# Designing a Nanobody Against a Desulfobulbaceae Nucleic Acid-Binding Protein

The target is a nucleic acid-binding protein from Desulfobulbaceae; the sequence shown may be one domain of it.

Target sequence: MQLLFTCPVRQESFFSEDFQVTDNHGIALDEHGHKYLDARVRLTSPCPLCGEHHAYHAAELSCPFTAQTTPATN

Starting nanobody, numbered sequentially from its first residue: QVQLQESGGGLVQPGGSLRLSCAASGDTSYIYAMGWYRQAPGHQRELVAVKALFGGFYYTESVKGRFTISRDNARKMVYLQMNSLKPEDTAVYYCNAQDPLALLYGGDDFAYWGQGTQVTVSS

Predicted structure:
């Protein structure tokens, strides 16, 4: 599973599967009623752009499809 | 259940512009990230752009500087402004939305898709 990260040094995005979810408090609601994962995510390998290890709030990330799939029905 | 409805596709000449819209309805509290994919005949579906709820955006290299994703969270809308269109942009464009559980369990079972809107760039 790959997540989409943004390097804070280079201001450029990259995909990685080398991460760990920490401080997972589960699904929370924002002030507008949107669900988000209340957790932190840290890289477990160096950022491919700057070489540092970064940490993020899970709400900054996404898990877009990077492999070919057909659209799901419903 | 979340339904996504695309609009704004059509036929344009090279160099033209289109603005795609995607409206989300149903239980939209499950919508966390929204984005656009496209698939041309004989090609695999590819990610075009994505916007997470708080920050985080991405554009595939071939559309950088020409396409702009934007999101209206209050109206549950995502938009793709496509400028300087080229014949290679011809494809069916699909709106996509992700549940926050996709961050833990992967996107396949925690994603929602629209039916697609055709964009054709031809002289």
């Amino acid at each position: 599973m790959q997540l989409l990260f943004t390097c804070p040094v280079r201001q450029e995005s990259f995909f990685s599967e080398d991460f760990q979810v920490t401080d997972n408090h589960g699904i929370a609601l924002d002030e507008h009623g949107h669900k988000y994962l209340d957790a932190r995510v840290r890289l477990t390998s160096p950022c491919p752009l700057c070489g540092e290890h970064h940490a993020y709030h899970a709400a900054e990330l996404s898990c877009p499809f990077t492999a070919q799939t057909t659209p799901a029905t419903n | 259940q979340v339904q996504l409805q695309e609009s704004g596709g059509g036929l344009v000449q090279p160099g033209g512009s289109l603005r795609l819209s995607c409206a989300a309805s149903g239980d939209t509290s499950y919508i966390y990230a929204m984005g656009w994919y496209r698939q041309a005949p004989g090609h695999q579906r590819e990610l075009v752009a994505v916007k997470a709820l708080f920050g985080g955006f991405y554009y595939t290299e071939s559309v950088k500087g020409r396409f702009t994703i934007s999101r209206d969270n209050a109206r549950k809308m995502v938009y793709l402004q496509m400028n300087s269109l080229k014949p290679e942009d011809t494809a069916v464009y699909y709106c996509n939305a992700q549940d926050p559980l996709a961050l833990l369990y992967g996107g396949d079972d925690f994603a929602y898709w629209g039916q697609g809107t055709q964009v054709t760039v031809s002289s």

All the structures and binding outcomes described here were computed by models; none was measured in a laboratory.

## 1. Candidate F54Y/A102M/Y105W

The first candidate joined F54Y in CDR2 to A102M and Y105W in CDR3. Predicted affinity was essentially unchanged, so the starting design remained the template. F54 had packed against the target's D30 and A59. Y54 kept both contacts and added a hydrogen bond to D30 and a backbone-backbone one with A59. M102 packed against the target's C63, which A102 had only grazed, while residue 105 stayed at the margin near M1. The contacts do not explain why these additions brought no predicted gain.

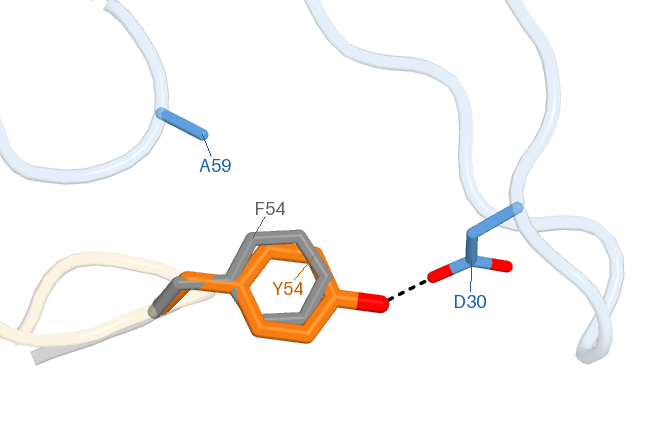
Close-up of F54Y, with the old side chain in gray, the new one in orange and the target's D30 and A59 in blue. Only one of the repeated predictions is pictured each time, with dashes for its possible hydrogen bonds; the text goes by what most predictions agree on, which may be fewer bonds.

## 2. Candidate F54R/A111Y

This candidate paired F54R in CDR2 with A111Y near the end of CDR3. It was predicted to strengthen binding and became the new template, carrying R54 and Y111 forward. R54 packed against the target's H57 and A59 and formed a backbone-backbone hydrogen bond with A59. A111 had made no steady contact; Y111 hydrogen-bonded to the backbone of C63 and packed against P64 and F65. Nearby, the binder's L53 gained contacts with Y36 and A59. A plausible reason is that tyrosine's ring and hydroxyl filled an unused spot, but the two mutations were not separated.

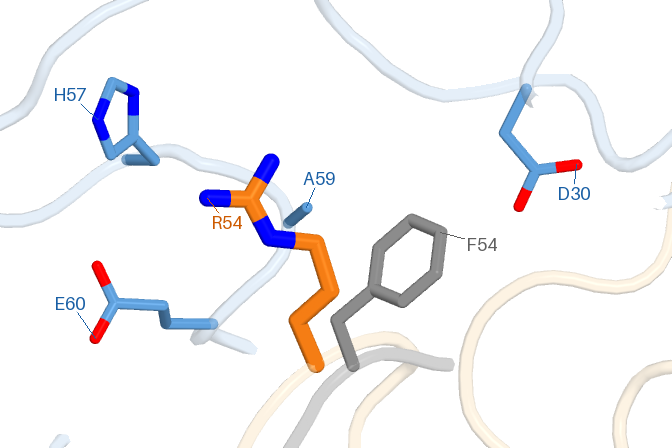
Close-up of F54R with the target's D30, H57, A59 and E60.

## 3. Candidate L103Y/L104V

Two neighboring CDR3 leucines were changed, L103Y and L104V. The candidate came out behind the template in the prediction, and the template stayed. L103 had packed against the target's L3, A58, L61 and S62; Y103 kept L3 and A58, picked up L37, and lost the other two. L104 had packed against L37, which V104 only brushed. Valine's shorter side chain probably covered less of that nonpolar surface. Contacts from the binder's S29 and L53 were also lost, so the shortfall cannot be pinned on one mutation.

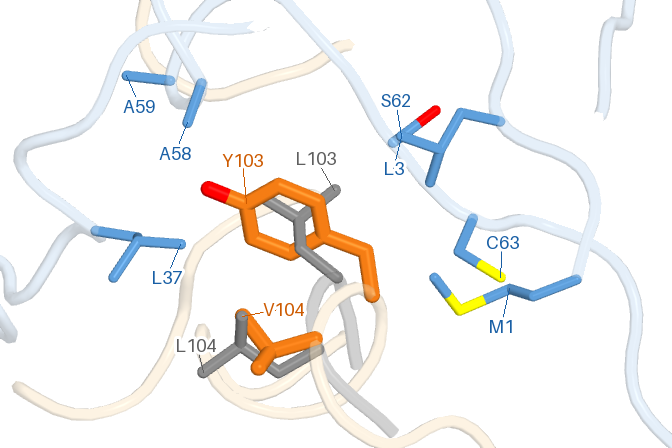
Close-up of L103Y and L104V with the target's M1, L3, L37, A58, A59, S62 and C63.

## 4. Candidate P100S/G106V

Both mutations, P100S and G106V, lay in CDR3. Predicted affinity was lower, and the template was kept. P100 had packed against the target's I27, K35 and Y36, whereas S100 made only marginal contact there. G106 had been peripheral, and V106 touched nothing steadily. In CDR1, Y30 lost its hydrogen bond to K35, and Y32 lost contacts with Y36 and A58. Serine, smaller and more polar than proline, likely offered less nonpolar surface to this patch.

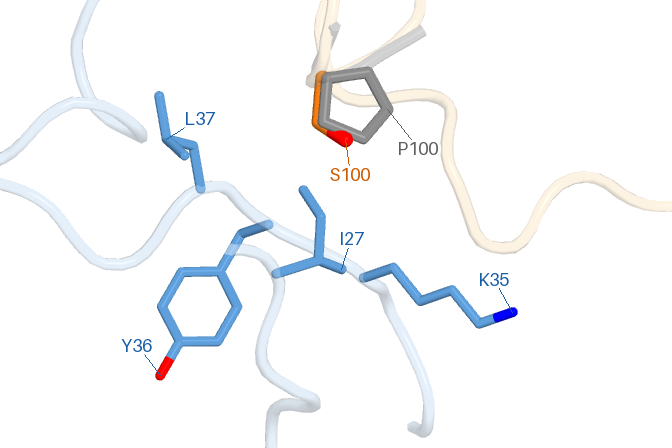
Close-up of P100S with the target's I27, K35, Y36 and L37.

## 5. Candidate S29W/Y111I

Here S29W in CDR1 was combined with Y111I in CDR3. The pair was predicted to weaken binding, leaving the template in place. W29 kept what S29 had: a backbone-backbone hydrogen bond with the target's K35 and packing against it. At 111 the change was greater, since I111 lost the hydrogen bond to the C63 backbone and the packing against P64, and only skimmed F65. Isoleucine has no hydroxyl to replace tyrosine's, which may account for part of the loss.

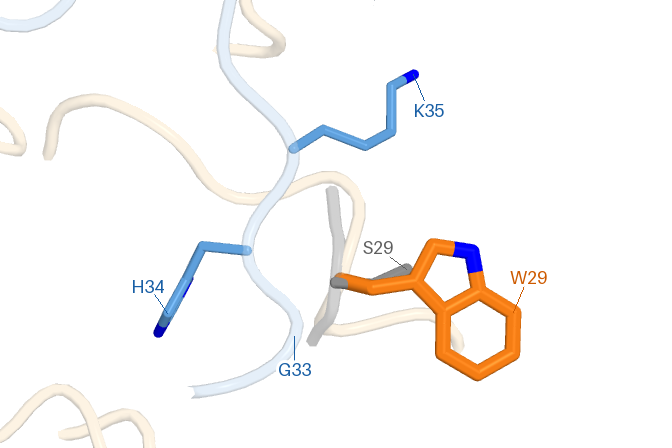
Close-up of S29W with the target's G33, H34 and K35.

## 6. Candidate A52R/P100V

A52R in CDR2 was tried together with P100V in CDR3. The result was inferior by the score, and the template stood. A52 had packed against the target's E60 and L61. R52 hydrogen-bonded to T6 and to the backbone of L4, and packed against L61 and S62, but lost E60. V100 held on to I27 and Y36, gained L37 and gave up K35. The binder's S29 and L53 also lost contacts. The new hydrogen bonds make the lower prediction hard to explain from contacts alone.

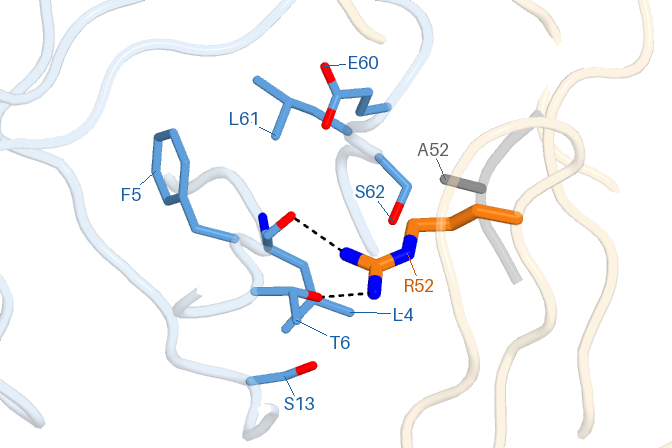
Close-up of A52R with the target's L4, F5, T6, S13, E60, L61 and S62.

## 7. Candidate G56A/L103R

This candidate carried G56A in CDR2 and L103R in CDR3. It was predicted to be severely damaging, and the template was unchanged. The model could not place the variant on the target with any confidence, so its new contacts cannot be read. In the template, G56 lay at the edge of the target's T6 and E60, while L103 packed against L3, A58, L61 and S62. A charged arginine is probably a poor match for that largely nonpolar group, though G56A may have contributed.

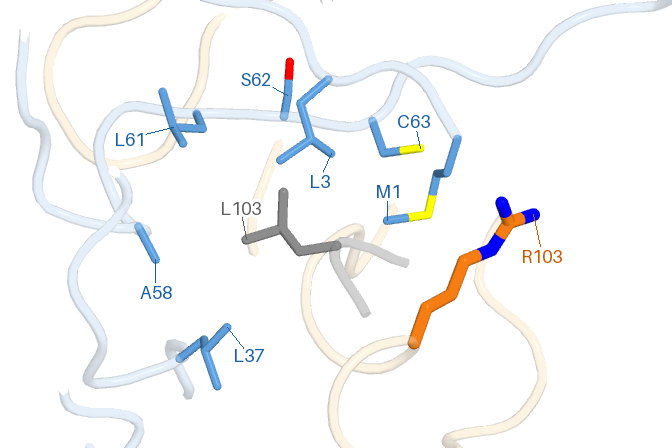
Close-up of L103R, laid onto the template's pose, with the target's M1, L3, L37, A58, L61, S62 and C63.

## 8. Candidate G56H/L103Y

The same two positions were changed again, now as G56H and L103Y. Predicted affinity fell far below the template's, which was retained. Once more, no reliable placement emerged, and there were no contacts to interpret. L103Y had appeared in candidate 3 with L104V, where the pose held and the predicted loss was smaller. This hints that G56H did harm of its own, perhaps because histidine is much bulkier than glycine, but it was never tested alone.

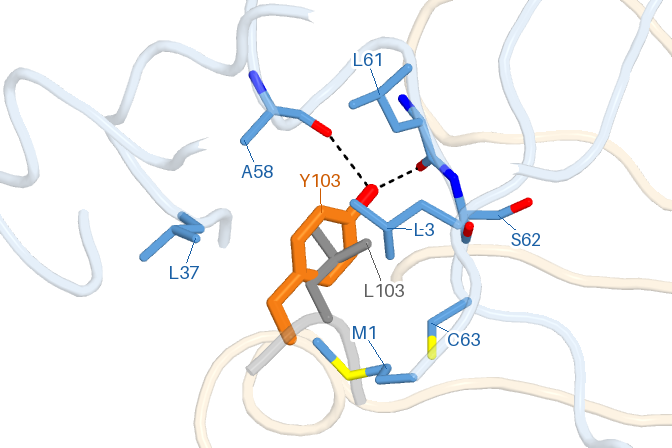
Close-up of L103Y with the target's M1, L3, L37, A58, L61, S62 and C63.

## 9. Candidate Y30K/L53S

Y30K in CDR1 accompanied L53S in CDR2. The candidate fell behind in the prediction, and the template carried on. Y30 had hydrogen-bonded to the target's K35 and packed against it; K30 had only slight contact. Two positively charged lysines would be expected to repel. L53 had packed against H34 and Y36 and shared a backbone-backbone hydrogen bond with A59, while S53 merely grazed A59. With both sites losing contacts, the blame cannot be divided.

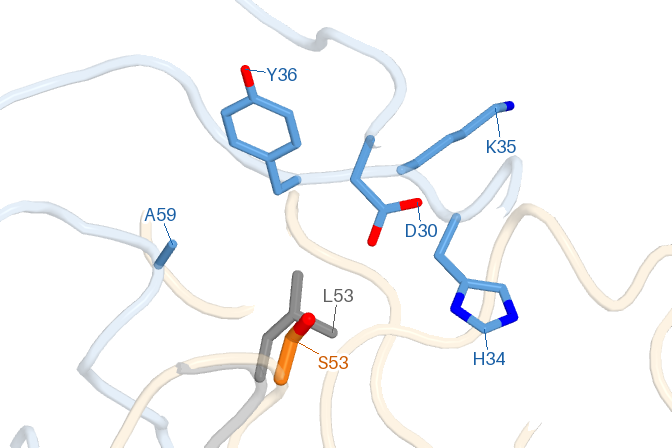
Close-up of L53S with the target's D30, H34, K35, Y36 and A59.

## 10. Candidate L53M/L101F/Y111F

Three mutations were combined: L53M in CDR2, and L101F and Y111F in CDR3. Together they were predicted to weaken binding, and the template remained. M53 packed against the target's Y36 and A59 but lost H34 and the backbone hydrogen bond with A59. F101 gained packing against I27, where L101 had made no steady contact. F111 packed against C63, P64 and F65 yet lost the hydrogen bond to the C63 backbone, as expected for a ring without a hydroxyl.

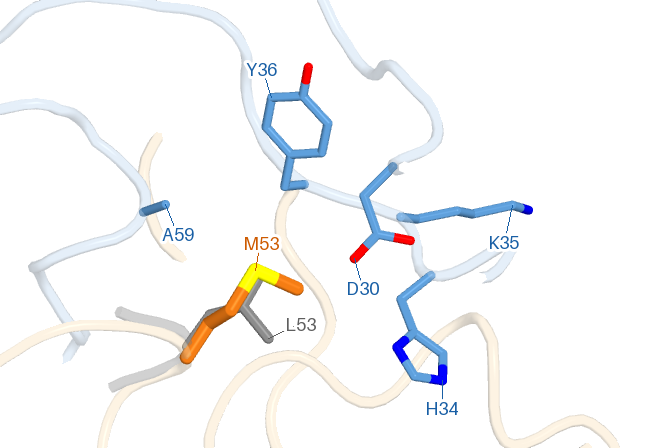
Close-up of L53M with the target's D30, H34, K35, Y36 and A59.

## 11. Candidate Y32N/Y58H/Q98E

This candidate changed one residue in each CDR: Y32N, Y58H and Q98E. It came out ahead in the prediction and became the template, now with N32, H58 and E98 added. N32 gave up Y32's contacts with the target's Y36, A58 and A59 for a hydrogen bond to the L61 backbone. H58 lost F15 but hydrogen-bonded to S13. E98 kept Q98's hydrogen bond to the C63 backbone and added one to S62. Polar side chains seem to suit these serines, although the mutations' separate effects are unknown.

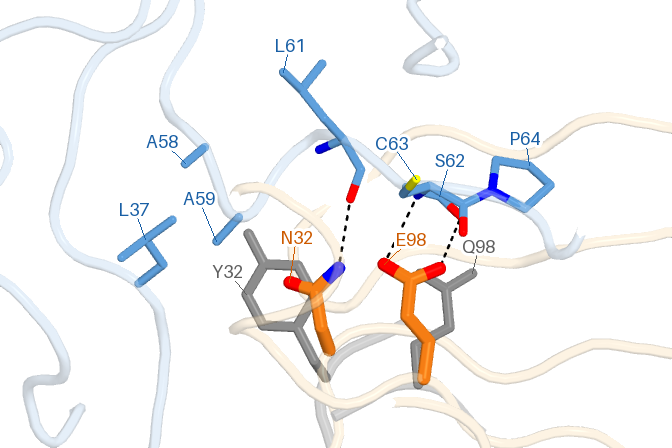
Close-up of Y32N and Q98E with the target's L37, A58, A59, L61, S62, C63 and P64.

## 12. Candidate R54Y/F57L/L104V

R54Y and F57L in CDR2 were joined by L104V in CDR3. Predicted affinity was lower, so the template was retained. Y54 gained a hydrogen bond to the target's D30 and kept its contacts with A59, but lost R54's packing against Y36. L57 stayed as marginal as F57, near T6 and S13. V104 kept L37 and lost V21, plausibly because valine is shorter than leucine. Y111 also lost P64.

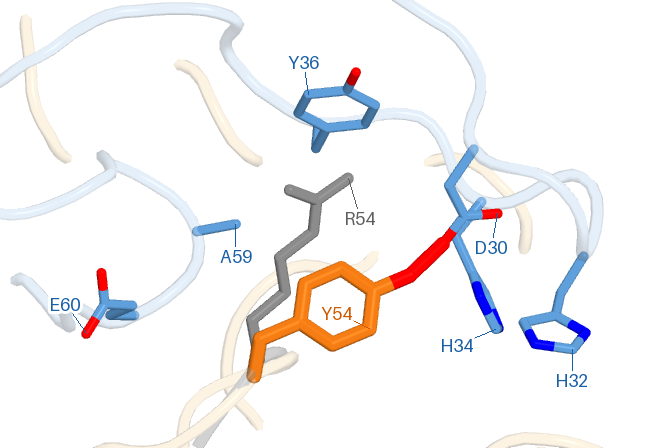
Close-up of R54Y with the target's D30, H32, H34, Y36, A59 and E60.

## 13. Candidate E98W/Y111F

Two CDR3 mutations, E98W and Y111F, were made together. They were predicted to be strongly damaging, and the template did not change. W98 still packed against the target's S62 and C63 but lost both of E98's hydrogen bonds, to S62 and to the C63 backbone. F111 kept packing against C63 and F65, but lost P64 and its own hydrogen bond to the C63 backbone. The shared loss of polar contacts probably mattered, since packing alone did not preserve the prediction.

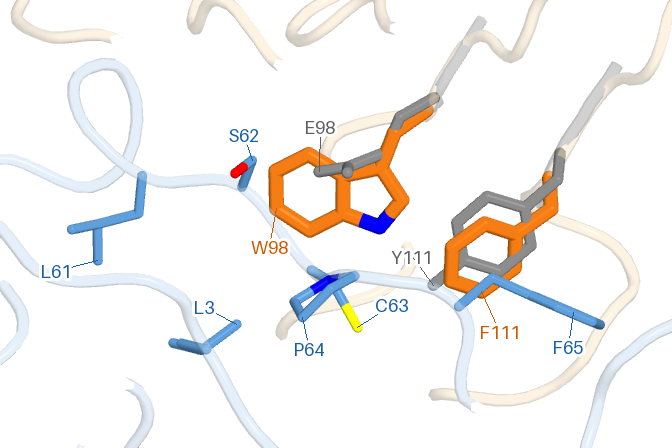
Close-up of E98W and Y111F with the target's L3, L61, S62, C63, P64 and F65.

## 14. Candidate S29D/L103S

S29D in CDR1 was paired with L103S in CDR3. The candidate was inferior by the score and was not carried forward. D29 kept the backbone-backbone hydrogen bond with the target's K35 and also packed against H34. L103 had packed against L37, A58, L61 and S62, but S103 made only glancing contacts. Serine is probably too small and polar to replace leucine here, though S29D was not tested separately.

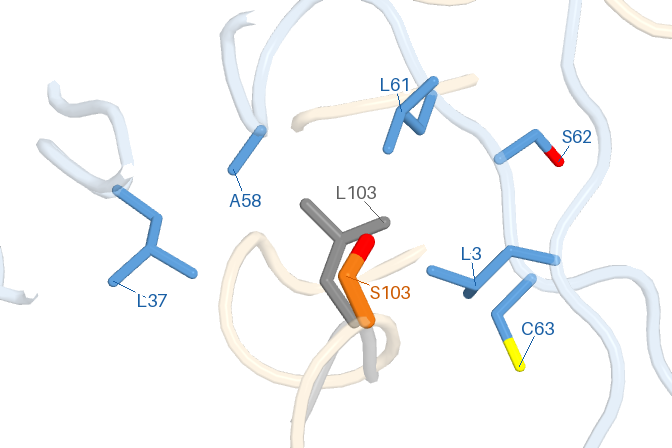
Close-up of L103S with the target's L3, L37, A58, L61, S62 and C63.

## 15. Candidate S29R/N32D/V50I

S29R and N32D in CDR1 were combined with V50I in CDR2. Predicted binding was much weaker, and the template held. The binder also adopted a different pose. R29 made no steady contact, losing S29's backbone hydrogen bond with the target's K35. D32 moved to G26 and I27, and I50 packed against L29 and K35. Repulsion between R29 and K35 might have disfavored the old pose, but the contacts cannot show which mutation caused the move.

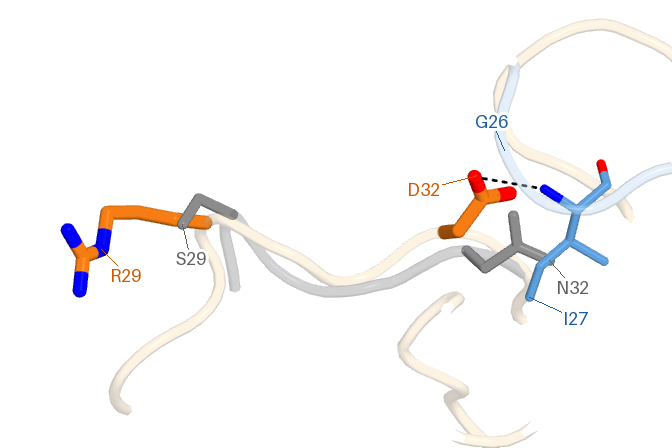
Close-up of N32D and S29R, with the old binder laid onto the new pose, and the target's G26 and I27.

## 16. Candidate S29Y/Y111D

S29Y in CDR1 was tested with Y111D in CDR3. The pair was predicted to weaken binding, and the template survived. Y29 preserved the backbone-backbone hydrogen bond with the target's K35. D111 lost Y111's hydrogen bond to the C63 backbone and its packing against C63 and P64, leaving only slight contact with F65. A small charged side chain is likely a poor substitute for an aromatic one here. E98 lost its hydrogen bond to S62 as well.

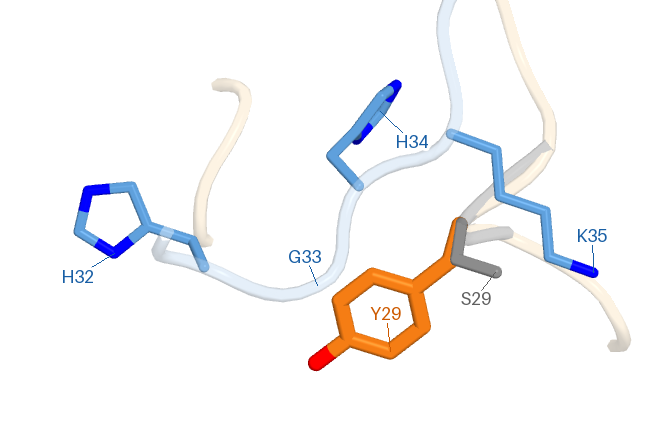
Close-up of S29Y with the target's H32, G33, H34 and K35.

## 17. Candidate A52V/G106R

A52V in CDR2 was paired with G106R in CDR3. The candidate was predicted to be advantageous and became the template, adding V52 and R106. A52 had only grazed the target's A59, E60 and L61, whereas V52 packed against E60 and L61. Valine's larger nonpolar side chain plausibly suits L61. R106 stayed peripheral, near M1. H58 regained F15, while R54 lost its backbone hydrogen bond with A59 and P100 lost I27. Position 52 shows the clearer local gain, but the mutations were not separated.

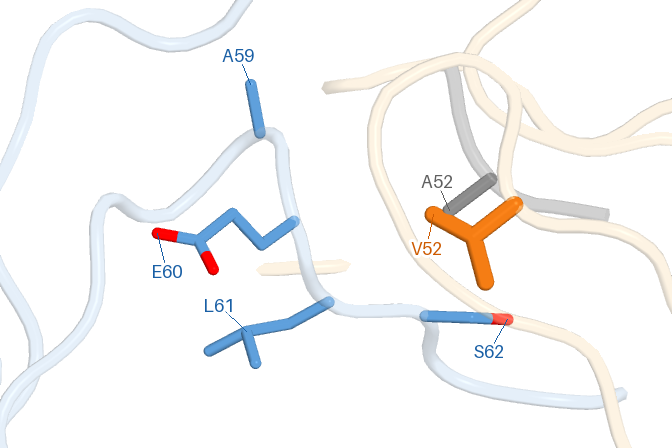
Close-up of A52V with the target's A59, E60, L61 and S62.

## 18. Candidate V50G/G55A/Y111L

V50G and G55A in CDR2 were joined by Y111L in CDR3. This combination was predicted to be highly damaging, and the template stayed. The pose shifted. G50 made no steady contact, A55 packed against the target's E60, and L111 only skimmed C63, without Y111's hydrogen bond or its packing against P64 and F65. H58 lost its contacts with S13 and F15. Leucine's lack of a hydroxyl fits the loss at 111, but cannot by itself explain the shift.

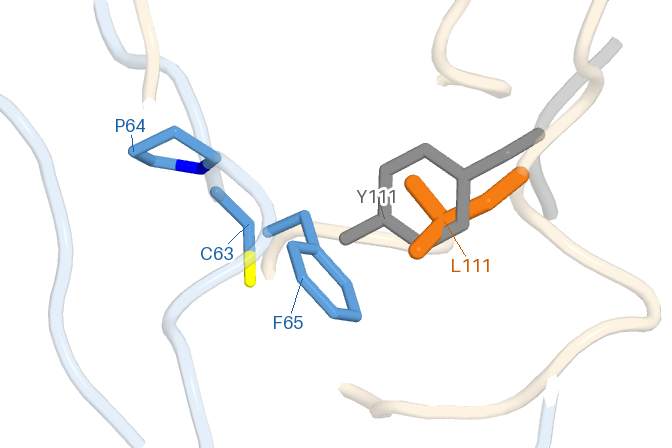
Close-up of Y111L with the target's C63, P64 and F65.

## 19. Candidate Y30W/L53I

The last candidate combined Y30W in CDR1 with L53I in CDR2. It was predicted to be tolerated, with no real change in affinity, and the template was kept. W30 lost Y30's hydrogen bond to the target's K35 but still packed against it and added I27. Tryptophan's larger aromatic surface may have offset the lost bond. Residue 53 made no steady contact before or after.

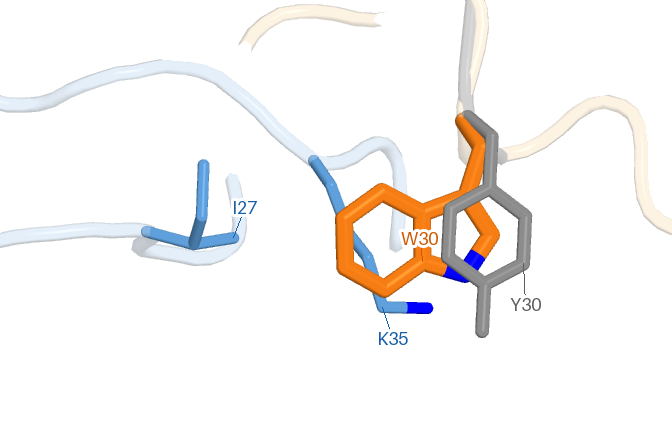
Close-up of Y30W with the target's I27 and K35.

## The final design

The best design overall was candidate 17, predicted to bind far better than the starting nanobody. It carries Y32N, A52V, F54R, Y58H, Q98E, G106R and A111Y. In its final model, R54 also forms a salt bridge with the target's D30.

Final sequence: QVQLQESGGGLVQPGGSLRLSCAASGDTSYINAMGWYRQAPGHQRELVAVKVLRGGFHYTESVKGRFTISRDNARKMVYLQMNSLKPEDTAVYYCNAEDPLALLYRGDDFYYWGQGTQVTVSS

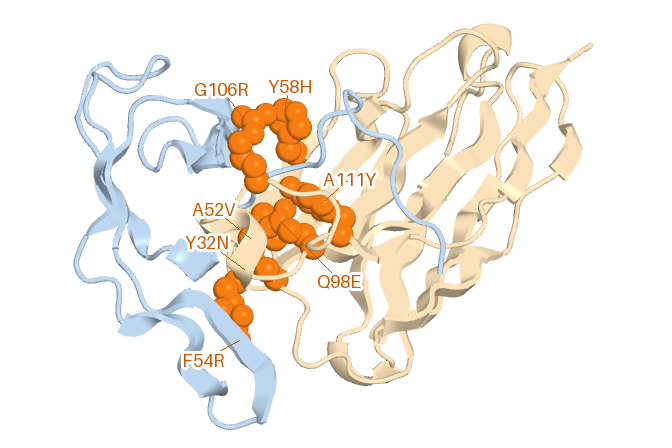
The whole final complex, with the target in pale blue, the binder in pale orange and the side chains that differ from the start as orange spheres.

## What this target wants from a binder

The predictions favor a nonpolar CDR3 core. Leucine at 103 serves the target's L37, A58 and L61; tyrosine, arginine and serine there all appeared in candidates that fell behind. Leucine at 104 reaches V21 and L37, and valine came out behind twice. Proline at 100 was favored over serine and valine, always in combination with other changes.

Beside this core, the predictions favor side chains that can hydrogen-bond. Tyrosine at 111 joins the C63 backbone and packs against P64 and F65; isoleucine, phenylalanine, aspartate and leucine all featured in weaker candidates. Glutamate at 98 pairs with S62 and C63. Asparagine at 32 and histidine at 58 arrived with it, so their individual value is uncertain.

In CDR2, valine at 52 and arginine at 54 are favored, the latter near D30 and Y36, though each came with a partner mutation. Glycine at 56 is best left alone, with some doubt, since both replacements also changed L103. In CDR1, an aromatic residue at 30 suits K35, with tyrosine and tryptophan about equal. Serine at 29 is the safe choice, although its replacements were never tested alone.

What to avoid, by these predictions, is added positive charge facing K35, polar or charged replacements for L103, and the loss of the hydrogen bonds around S62 and C63.